Student: The target is acyl carrier protein from Desulfovibrio: MSVDIKALQQALKDAGIAPANGGEWLADVPLLRQGLDSIDFPAFIALLEDRFKVSISDAEMMRLRTLNDFAAFLDGKAG

The starting antibody Fv, numbered sequentially along each chain, is: VH: EVQLVESGGGLVQPGGSLKLSCAASGFDDDDYIIHWVRQASGKGLEWVGRIMPEFLGYATAYAASMRGRLTISRDDSKNTAFLQMNSLKSDDTAMYYCVIVDEDFKQQWGQGTLVTVSS VL: DIVMTQSPLSLSVTPGEPASISCRSSQSLVLSDGDSLLEWYLQKPGQSPQPLIYLASNRHSGVPDRFSGSGSGTDFTLKIIRVEAEDAGTYYCMQSSKIPATFGQGTRLEIK

The two are predicted to dock like this:
Amino acid sequence: MSVDIKALQQALKDAGIAPANGGEWLADVPLLRQGLDSIDFPAFIALLEDRFKVSISDAEMMRLRTLNDFAAFLDGKAG
Amino acid sequence: EVQLVESGGGLVQPGGSLKLSCAASGFDDDDYIIHWVRQASGKGLEWVGRIMPEFLGYATAYAASMRGRLTISRDDSKNTAFLQMNSLKSDDTAMYYCVIVDEDFKQQWGQGTLVTVSS
Amino acid sequence: DIVMTQSPLSLSVTPGEPASISCRSSQSLVLSDGDSLLEWYLQKPGQSPQPLIYLASNRHSGVPDRFSGSGSGTDFTLKIIRVEAEDAGTYYCMQSSKIPATFGQGTRLEIK
């Protein structure tokens, strides 16, 4: 079972984080390039850890740039 | 060639403060984690803390024994990380190393800077 | 905190003979992709630690092929197939999968 990109977009909305373009977060573009700033990133990580009941290591975070990256990572943790 | 050079160590009295620097050169980008690790004379290695790259919000974490007394920061325009230490105690005497970790989990260590806390 | 336990703590080896160092973690170091986030370092006398092995089994650039790492999960081994005089020093294992990062106690390797 794969993690739905819509669930991740909803997590960003639940954290109060909107993309710079005013539309939807794009799945294959780095979140930093879409307006996710250094204040919002820890809030997003904390929400994902709580919602999906996972722990994300420092090393694993280094590989998480896009929503597609997060979805693939969360699928691996669930498998 | 990739190099890390620590500086700012020295002799300081208990209760004093000291700011260490770690200058990085030879890296293509700033997308790396910067750790501080220390080693008291004749002892093993002890993790002190780390700061994440900008795309991870420069998030910091510190060893529990050091929490409240340390601040790690970085200035990517100068390729330099800092360790501000306050309320220093004699058992903070150690060689302090900066360590950079890239996305492939490969590490680079500096040569260290000695901090001595003594009256 | 994850406790890293090394054995032996001291080892004396005749040049040309093999050496083996064990590292055990109190929790699994396996990442979501199946790799184990376990590192080995050598600290030669008077020097800073130098990396040897990353992700349990990968040699760092410039590390001679007589060094090999193995293991997964909680049990790891560093082997030197023919010890040379320059291998003397203290070997550490380290985990950074969970904060705080933690190190083994070190294994002092002496060459006879």

All structures and binding outcomes here are computed predictions, not laboratory measurements.

The first round puts lysine in place of VH Arg50, tyrosine in place of VH Leu56, glutamine in place of VH Phe105 and histidine in place of VL Leu31. Which is predicted to bind more tightly, this variant or the start?

Tutor: The start, which remains the incumbent. There, Arg50 forms a salt bridge with target Asp58, Leu56 rests against target Phe41, Met61 and Met62, Phe105 against target Ala59 and Arg63, and Leu31 against target Glu60. The variant cannot be placed reliably, so no single change can be blamed.

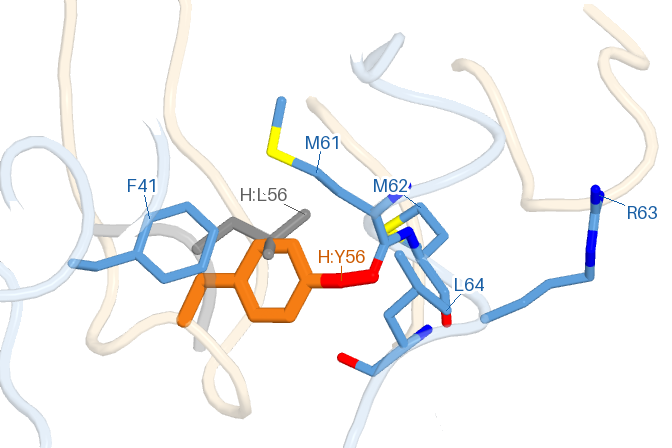
Tyrosine in place of VH Leu56 near target Phe41, Met61 and Met62, with the old side chain gray, the new orange and target residues blue. Here and below, any dashes link polar atoms that lie close in one sampled model; the text counts only contacts that most of the models share.

Student: Do asparagine in place of VH Asp31, glutamine in place of VH Ile33, alanine in place of VL Leu37 and proline in place of VL Ile99 compromise predicted binding?

Tutor: Yes. Asp31 pairs with target Arg65 and Ile33 lies against target Asp58 and Met62, while both VL residues only graze the target. Losing charge and hydrophobic surface may hurt, but the variant's position is too uncertain to tell.

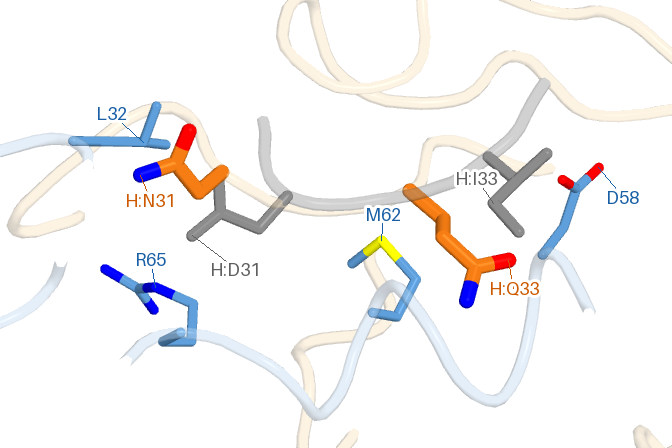
Glutamine in place of VH Ile33 and asparagine in place of VH Asp31, with target Asp58, Met62 and Arg65.

Student: Is modelled binding worse or better with tyrosine in place of VH Gly57?

Tutor: Better, and this becomes the incumbent. Glycine, in CDR-H2, merely brushes target Ser38. Tyrosine covers target Leu32, Asp37, Ser38 and Phe41 and hydrogen-bonds to the backbone of target Leu36. A large ring with a polar tip seems to suit this partly hydrophobic patch. Elsewhere, VH Asp104 gains a salt bridge with target Arg63, while VH Met52 leaves target Met61.

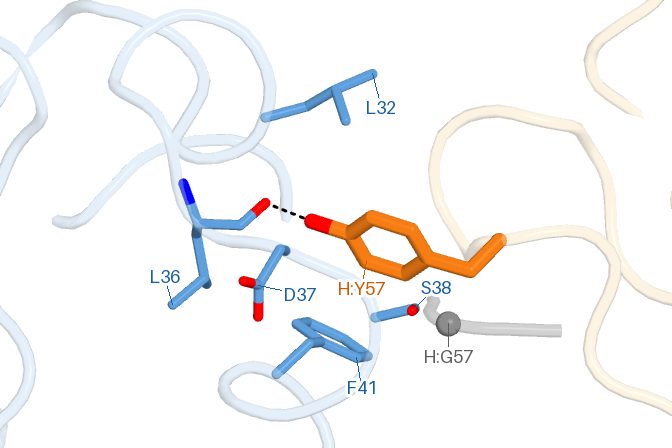
Tyrosine in place of VH Gly57, with target Leu32, Leu36, Asp37, Ser38 and Phe41.

Student: Compare lysine in place of VH Glu103 with the incumbent: which is expected to bind more tightly?

Tutor: Neither, so the incumbent stays. This CDR-H3 residue loses its salt bridge with target Arg65 but keeps its backbone hydrogen bond to target Arg63. The negative charge appears dispensable.

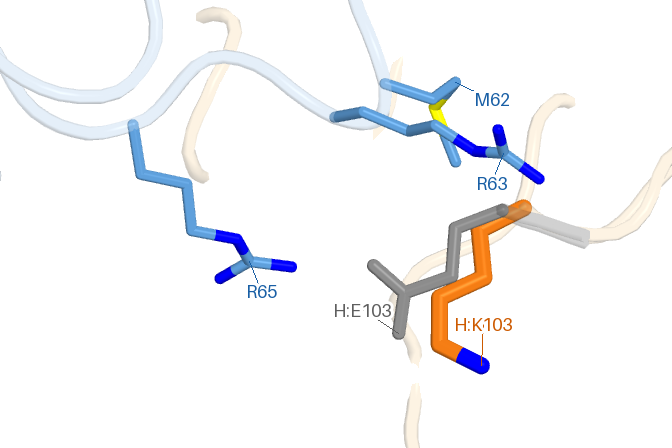
Lysine in place of VH Glu103, with target Met62, Arg63 and Arg65.

Student: Do serine in place of VH Asp31, arginine in place of VH Pro53, asparagine in place of VH Asp104 and valine in place of VL Leu37 compromise computed binding?

Tutor: They do. The salt bridges from Asp31 and Asp104 to target Arg65 and Arg63 disappear, as does Pro53's contact with target Met62. Valine, like leucine, just skims target Ala59. VL Asp35 picks up target Arg63, apparently without making up for the combined losses.

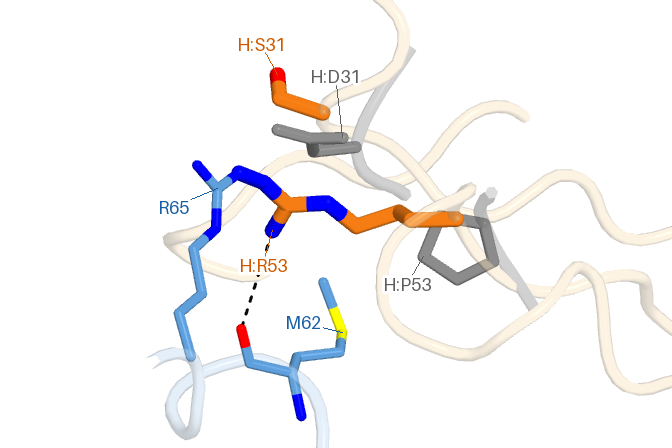
Serine in place of VH Asp31 and arginine in place of VH Pro53, with target Met62 and Arg65.

Student: Is predicted binding worse or better with alanine in place of VH Tyr57?

Tutor: Worse. Alanine still meets target Asp37 and Ser38, but loses target Leu32, Phe41 and the hydrogen bond to Leu36. A methyl group is probably too short to span the patch.

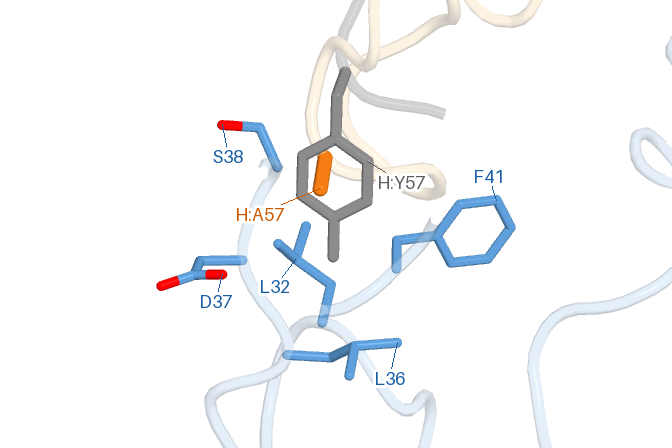
Alanine in place of VH Tyr57, with target Leu32, Leu36, Asp37, Ser38 and Phe41.

Student: With glutamine in place of VH Arg50, does the variant or the incumbent bind more tightly in the model?

Tutor: They look equivalent, and arginine stays. The salt bridge with target Asp58 goes, as does the one between VH Asp104 and target Arg63. New packing, VH Met52 on target Met62 and VH Glu54 on target Leu32, may compensate.

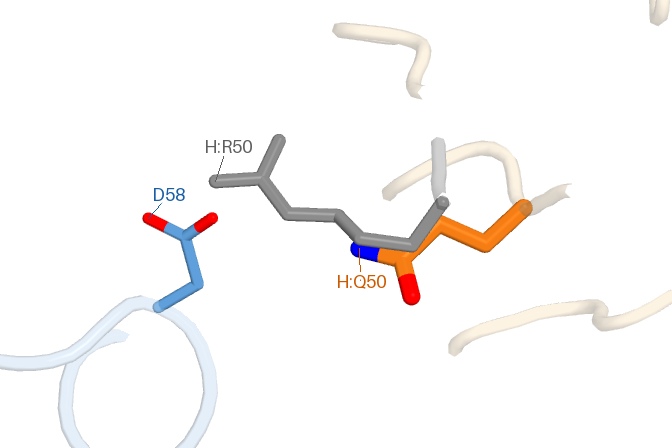
Glutamine in place of VH Arg50, beside target Asp58.

Student: Do isoleucine in place of VH Tyr32, leucine in place of VH Phe55, valine in place of VH Tyr57 and glycine in place of VL Ser97 compromise expected binding?

Tutor: Yes, severely. Valine retains only target Ser38, and leucine keeps target Arg65 but loses Met62. Both CDR-H3 salt bridges also go, while the other two positions remain marginal. Losing aromatic coverage is a plausible cause, though nothing isolates it here.

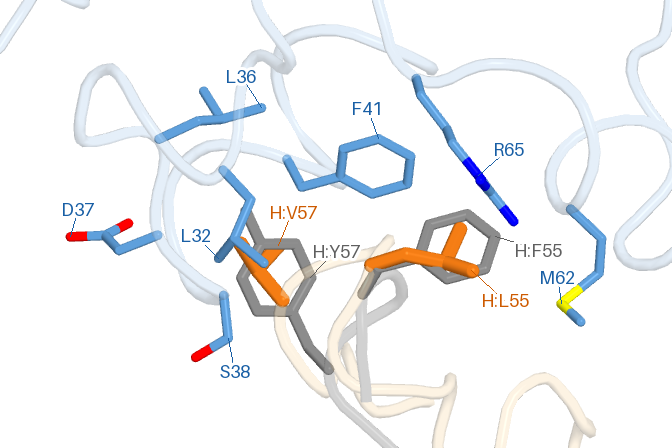
Valine in place of VH Tyr57 and leucine in place of VH Phe55, with target Leu32, Ser38, Phe41, Met62 and Arg65.

Student: Is computed binding worse or better with lysine in place of VL Ser97?

Tutor: Better, so lysine is carried forward. Both side chains, in CDR-L3, only brush target Ser57, so the contacts do not explain the gain.

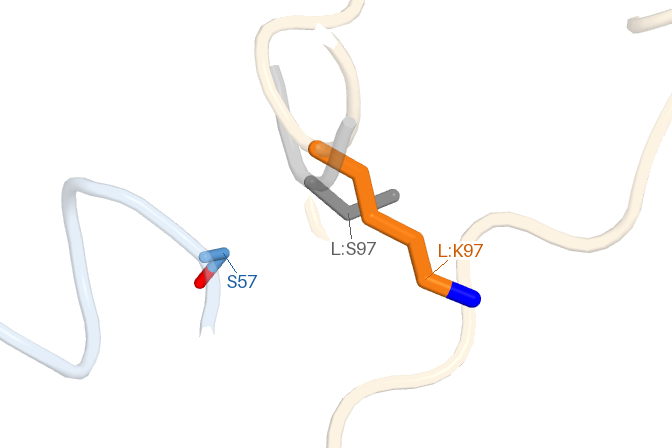
Lysine in place of VL Ser97, beside target Ser57.

Student: Compare glycine in place of VH Tyr57 with the incumbent: which is predicted to hold the target more tightly?

Tutor: The incumbent, by a wide margin. The ring's packing and hydrogen bond vanish, leaving faint contact with target Ser38 and Phe41. As the only change, this points strongly to tyrosine's importance.

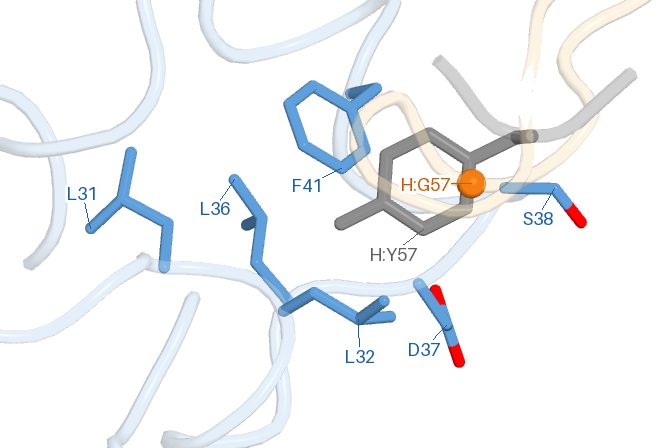
Glycine in place of VH Tyr57, with target Leu32, Leu36, Asp37, Ser38 and Phe41.

Student: Do glycine in place of VH Tyr57, threonine in place of VH Val101, glutamate in place of VL His60 and serine in place of VL Lys97 compromise modelled binding?

Tutor: Yes, greatly. Glycine again leaves the patch around target Ser38 uncovered. VH position 101 still grazes target Met62, VL 97 grazes target Ser57, and VL 60 makes no lasting contact either way. The previous round suggests that losing tyrosine could suffice.

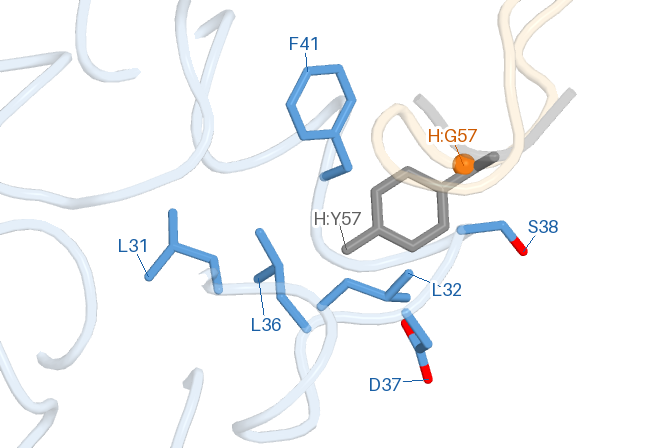
Glycine in place of VH Tyr57, with target Leu32, Leu36, Ser38 and Phe41.

Student: Is predicted binding worse or better with valine in place of VH Ile33, glutamine in place of VH Glu54, lysine in place of VH Glu103 and glutamine in place of VL Ser32?

Tutor: Better, and all four are kept. Valine holds on to target Met62, and Gln54 stays at the edge of target Leu32. Lys103 adds packing on target Met62 and keeps its backbone bond to target Arg63, despite their like charges. VL Gln32 retains target Phe73 and the backbone bond to target Glu60, but loses serine's side-chain bond and target Lys77. VH Met52 also gains target Met62, and VL Leu37 target Ala59. The extra packing may help, but no change earns individual credit, and lysine alone was neutral earlier.

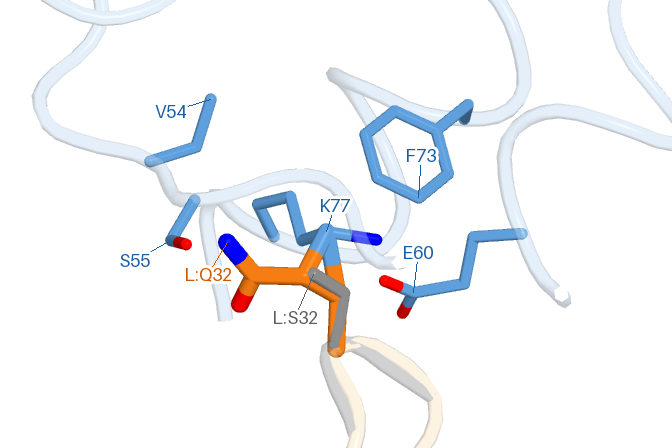
Glutamine in place of VL Ser32, with target Glu60, Phe73 and Lys77.

Student: Take leucine in place of VH Gln54, phenylalanine in place of VH Leu56, glycine in place of VH Asp102 and tyrosine in place of VL Leu31. Which is expected to bind more tightly?

Tutor: The incumbent, by far. Gln54 and Asp102 are peripheral, but Leu56 nestles against target Phe41, Met61 and Met62, and Leu31 against target Glu60. Rings might crowd those sites, though no dependable arrangement emerges to show it.

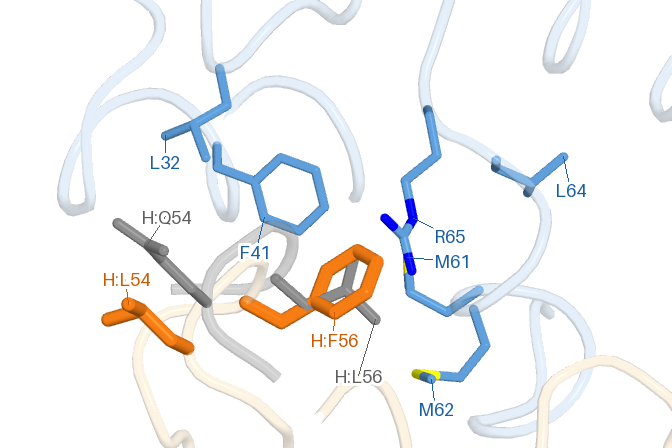
Phenylalanine in place of VH Leu56 and leucine in place of VH Gln54, with target Leu32, Phe41, Met61 and Met62.

Student: Do asparagine in place of VH Tyr57, phenylalanine in place of VH Lys103, phenylalanine in place of VL Leu31 and valine in place of VL Ile99 compromise computed binding?

Tutor: Yes, heavily. Asparagine hydrogen-bonds to target Asp37's backbone and touches target Ser38 and Phe41, but loses target Leu32 and Leu36. The other replacements largely preserve their contacts. VH Met52's packing on target Met62, VH Asp104's salt bridge and VL Gln32's backbone bond also go, so the damage may be shared.

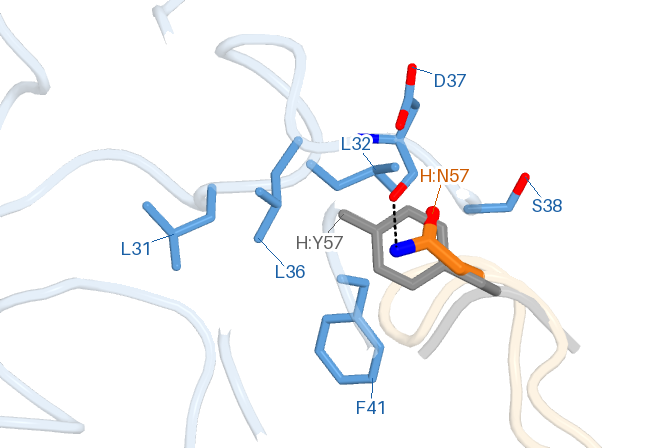
Asparagine in place of VH Tyr57, with target Leu32, Leu36, Asp37, Ser38 and Phe41.

Student: Is modelled binding worse or better with arginine in place of VL Lys97?

Tutor: About the same, so lysine stays. Where lysine skims target Ser57, arginine packs against target Ser55 and hydrogen-bonds to its backbone, without evident benefit. Either long, positive side chain seems acceptable.

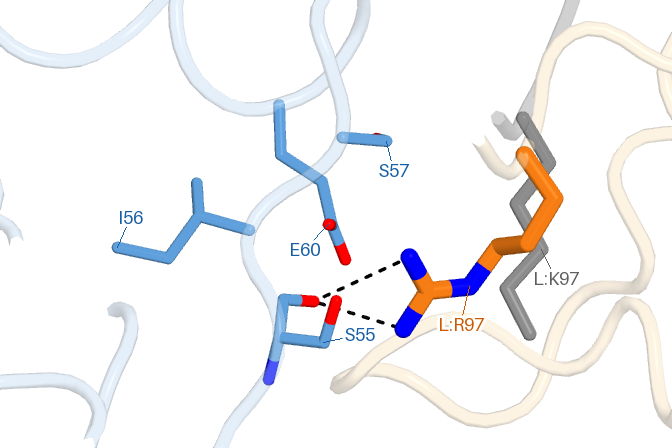
Arginine in place of VL Lys97, with target Ser55 and Ser57.

Student: Compare serine in place of VH Asp102 with the incumbent: which is predicted to bind more tightly?

Tutor: Neither, and aspartate stays. It only grazes target Met62, and serine makes no lasting contact, so this side chain probably contributes little.

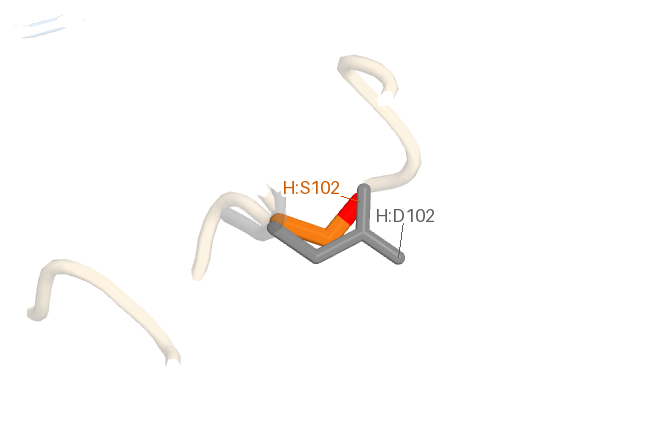
Serine in place of VH Asp102, with no target residue close enough to draw.

Student: Do arginine in place of VH Tyr32, asparagine in place of VH Phe55, leucine in place of VH Tyr57 and arginine in place of VL Leu37 compromise expected binding?

Tutor: Yes, sharply. These remove the rings on target Met62 and the Phe41 patch, and put charges where Tyr32 grazes target Met62 and Leu37 meets target Ala59. Any could hurt; the variant's placement is unreliable.

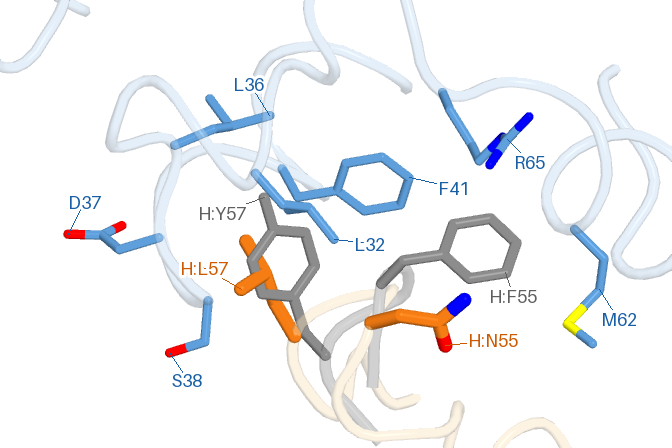
Leucine in place of VH Tyr57 and asparagine in place of VH Phe55, with target Leu32, Phe41, Met62 and Arg65.

Student: Is predicted binding worse or better with lysine in place of VH Tyr57, glutamine in place of VH Lys103, glutamate in place of VH Asp104 and serine in place of VL Gln32?

Tutor: Much worse. The changes affect residues holding target Phe41, Met62, Arg63 and Glu60, and no trustworthy complex emerges. Losing tyrosine is a likely contributor, given its earlier single replacements.

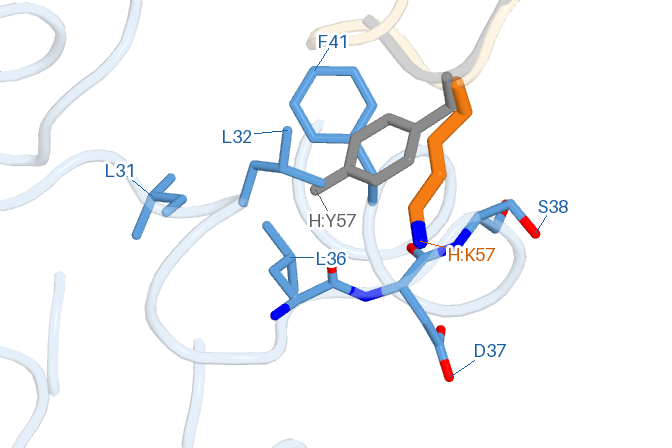
Lysine in place of VH Tyr57, overlaid on the earlier design's pose, with target Leu32, Leu36, Asp37, Ser38 and Phe41.

Student: Which design is best overall?

Tutor: The one from round twelve, with a confidently modelled interface and far better predicted binding than the start. It carries VH Val33, Gln54, Tyr57 and Lys103, and VL Gln32 and Lys97: VH: EVQLVESGGGLVQPGGSLKLSCAASGFDDDDYVIHWVRQASGKGLEWVGRIMPQFLYYATAYAASMRGRLTISRDDSKNTAFLQMNSLKSDDTAMYYCVIVDKDFKQQWGQGTLVTVSS VL: DIVMTQSPLSLSVTPGEPASISCRSSQSLVLQDGDSLLEWYLQKPGQSPQPLIYLASNRHSGVPDRFSGSGSGTDFTLKIIRVEAEDAGTYYCMQSKKIPATFGQGTRLEIK

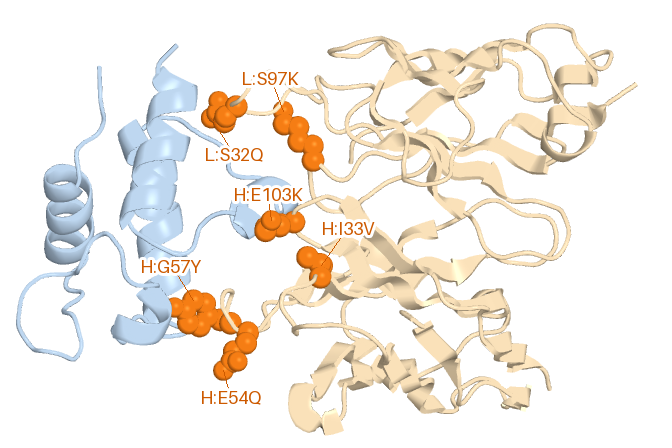
The final complex, with the target pale blue, the binder pale orange and side chains that differ from the start as orange spheres.

Student: What does this target want from a binder?

Tutor: The predictions most clearly favor tyrosine at VH 57, spanning target Leu32 to Phe41 and bonding to Leu36's backbone. They also favor lysine or arginine at VL 97, for reasons the contacts leave unclear.

With less direct evidence, they favor hydrophobic VH Val33, Met52, Pro53, Phe55 and Leu56 around target Met62, aspartates at VH 31 and 104 facing target Arg65 and Arg63, and VL Leu31 and Gln32 against target Glu60. VH 50, 102 and 103 each tolerate a change of charge.

Above all, they argue against shrinking VH Tyr57. Rings at VH 56 or VL 31, and loss of VH Phe55, also merit caution, though these appear only alongside other changes.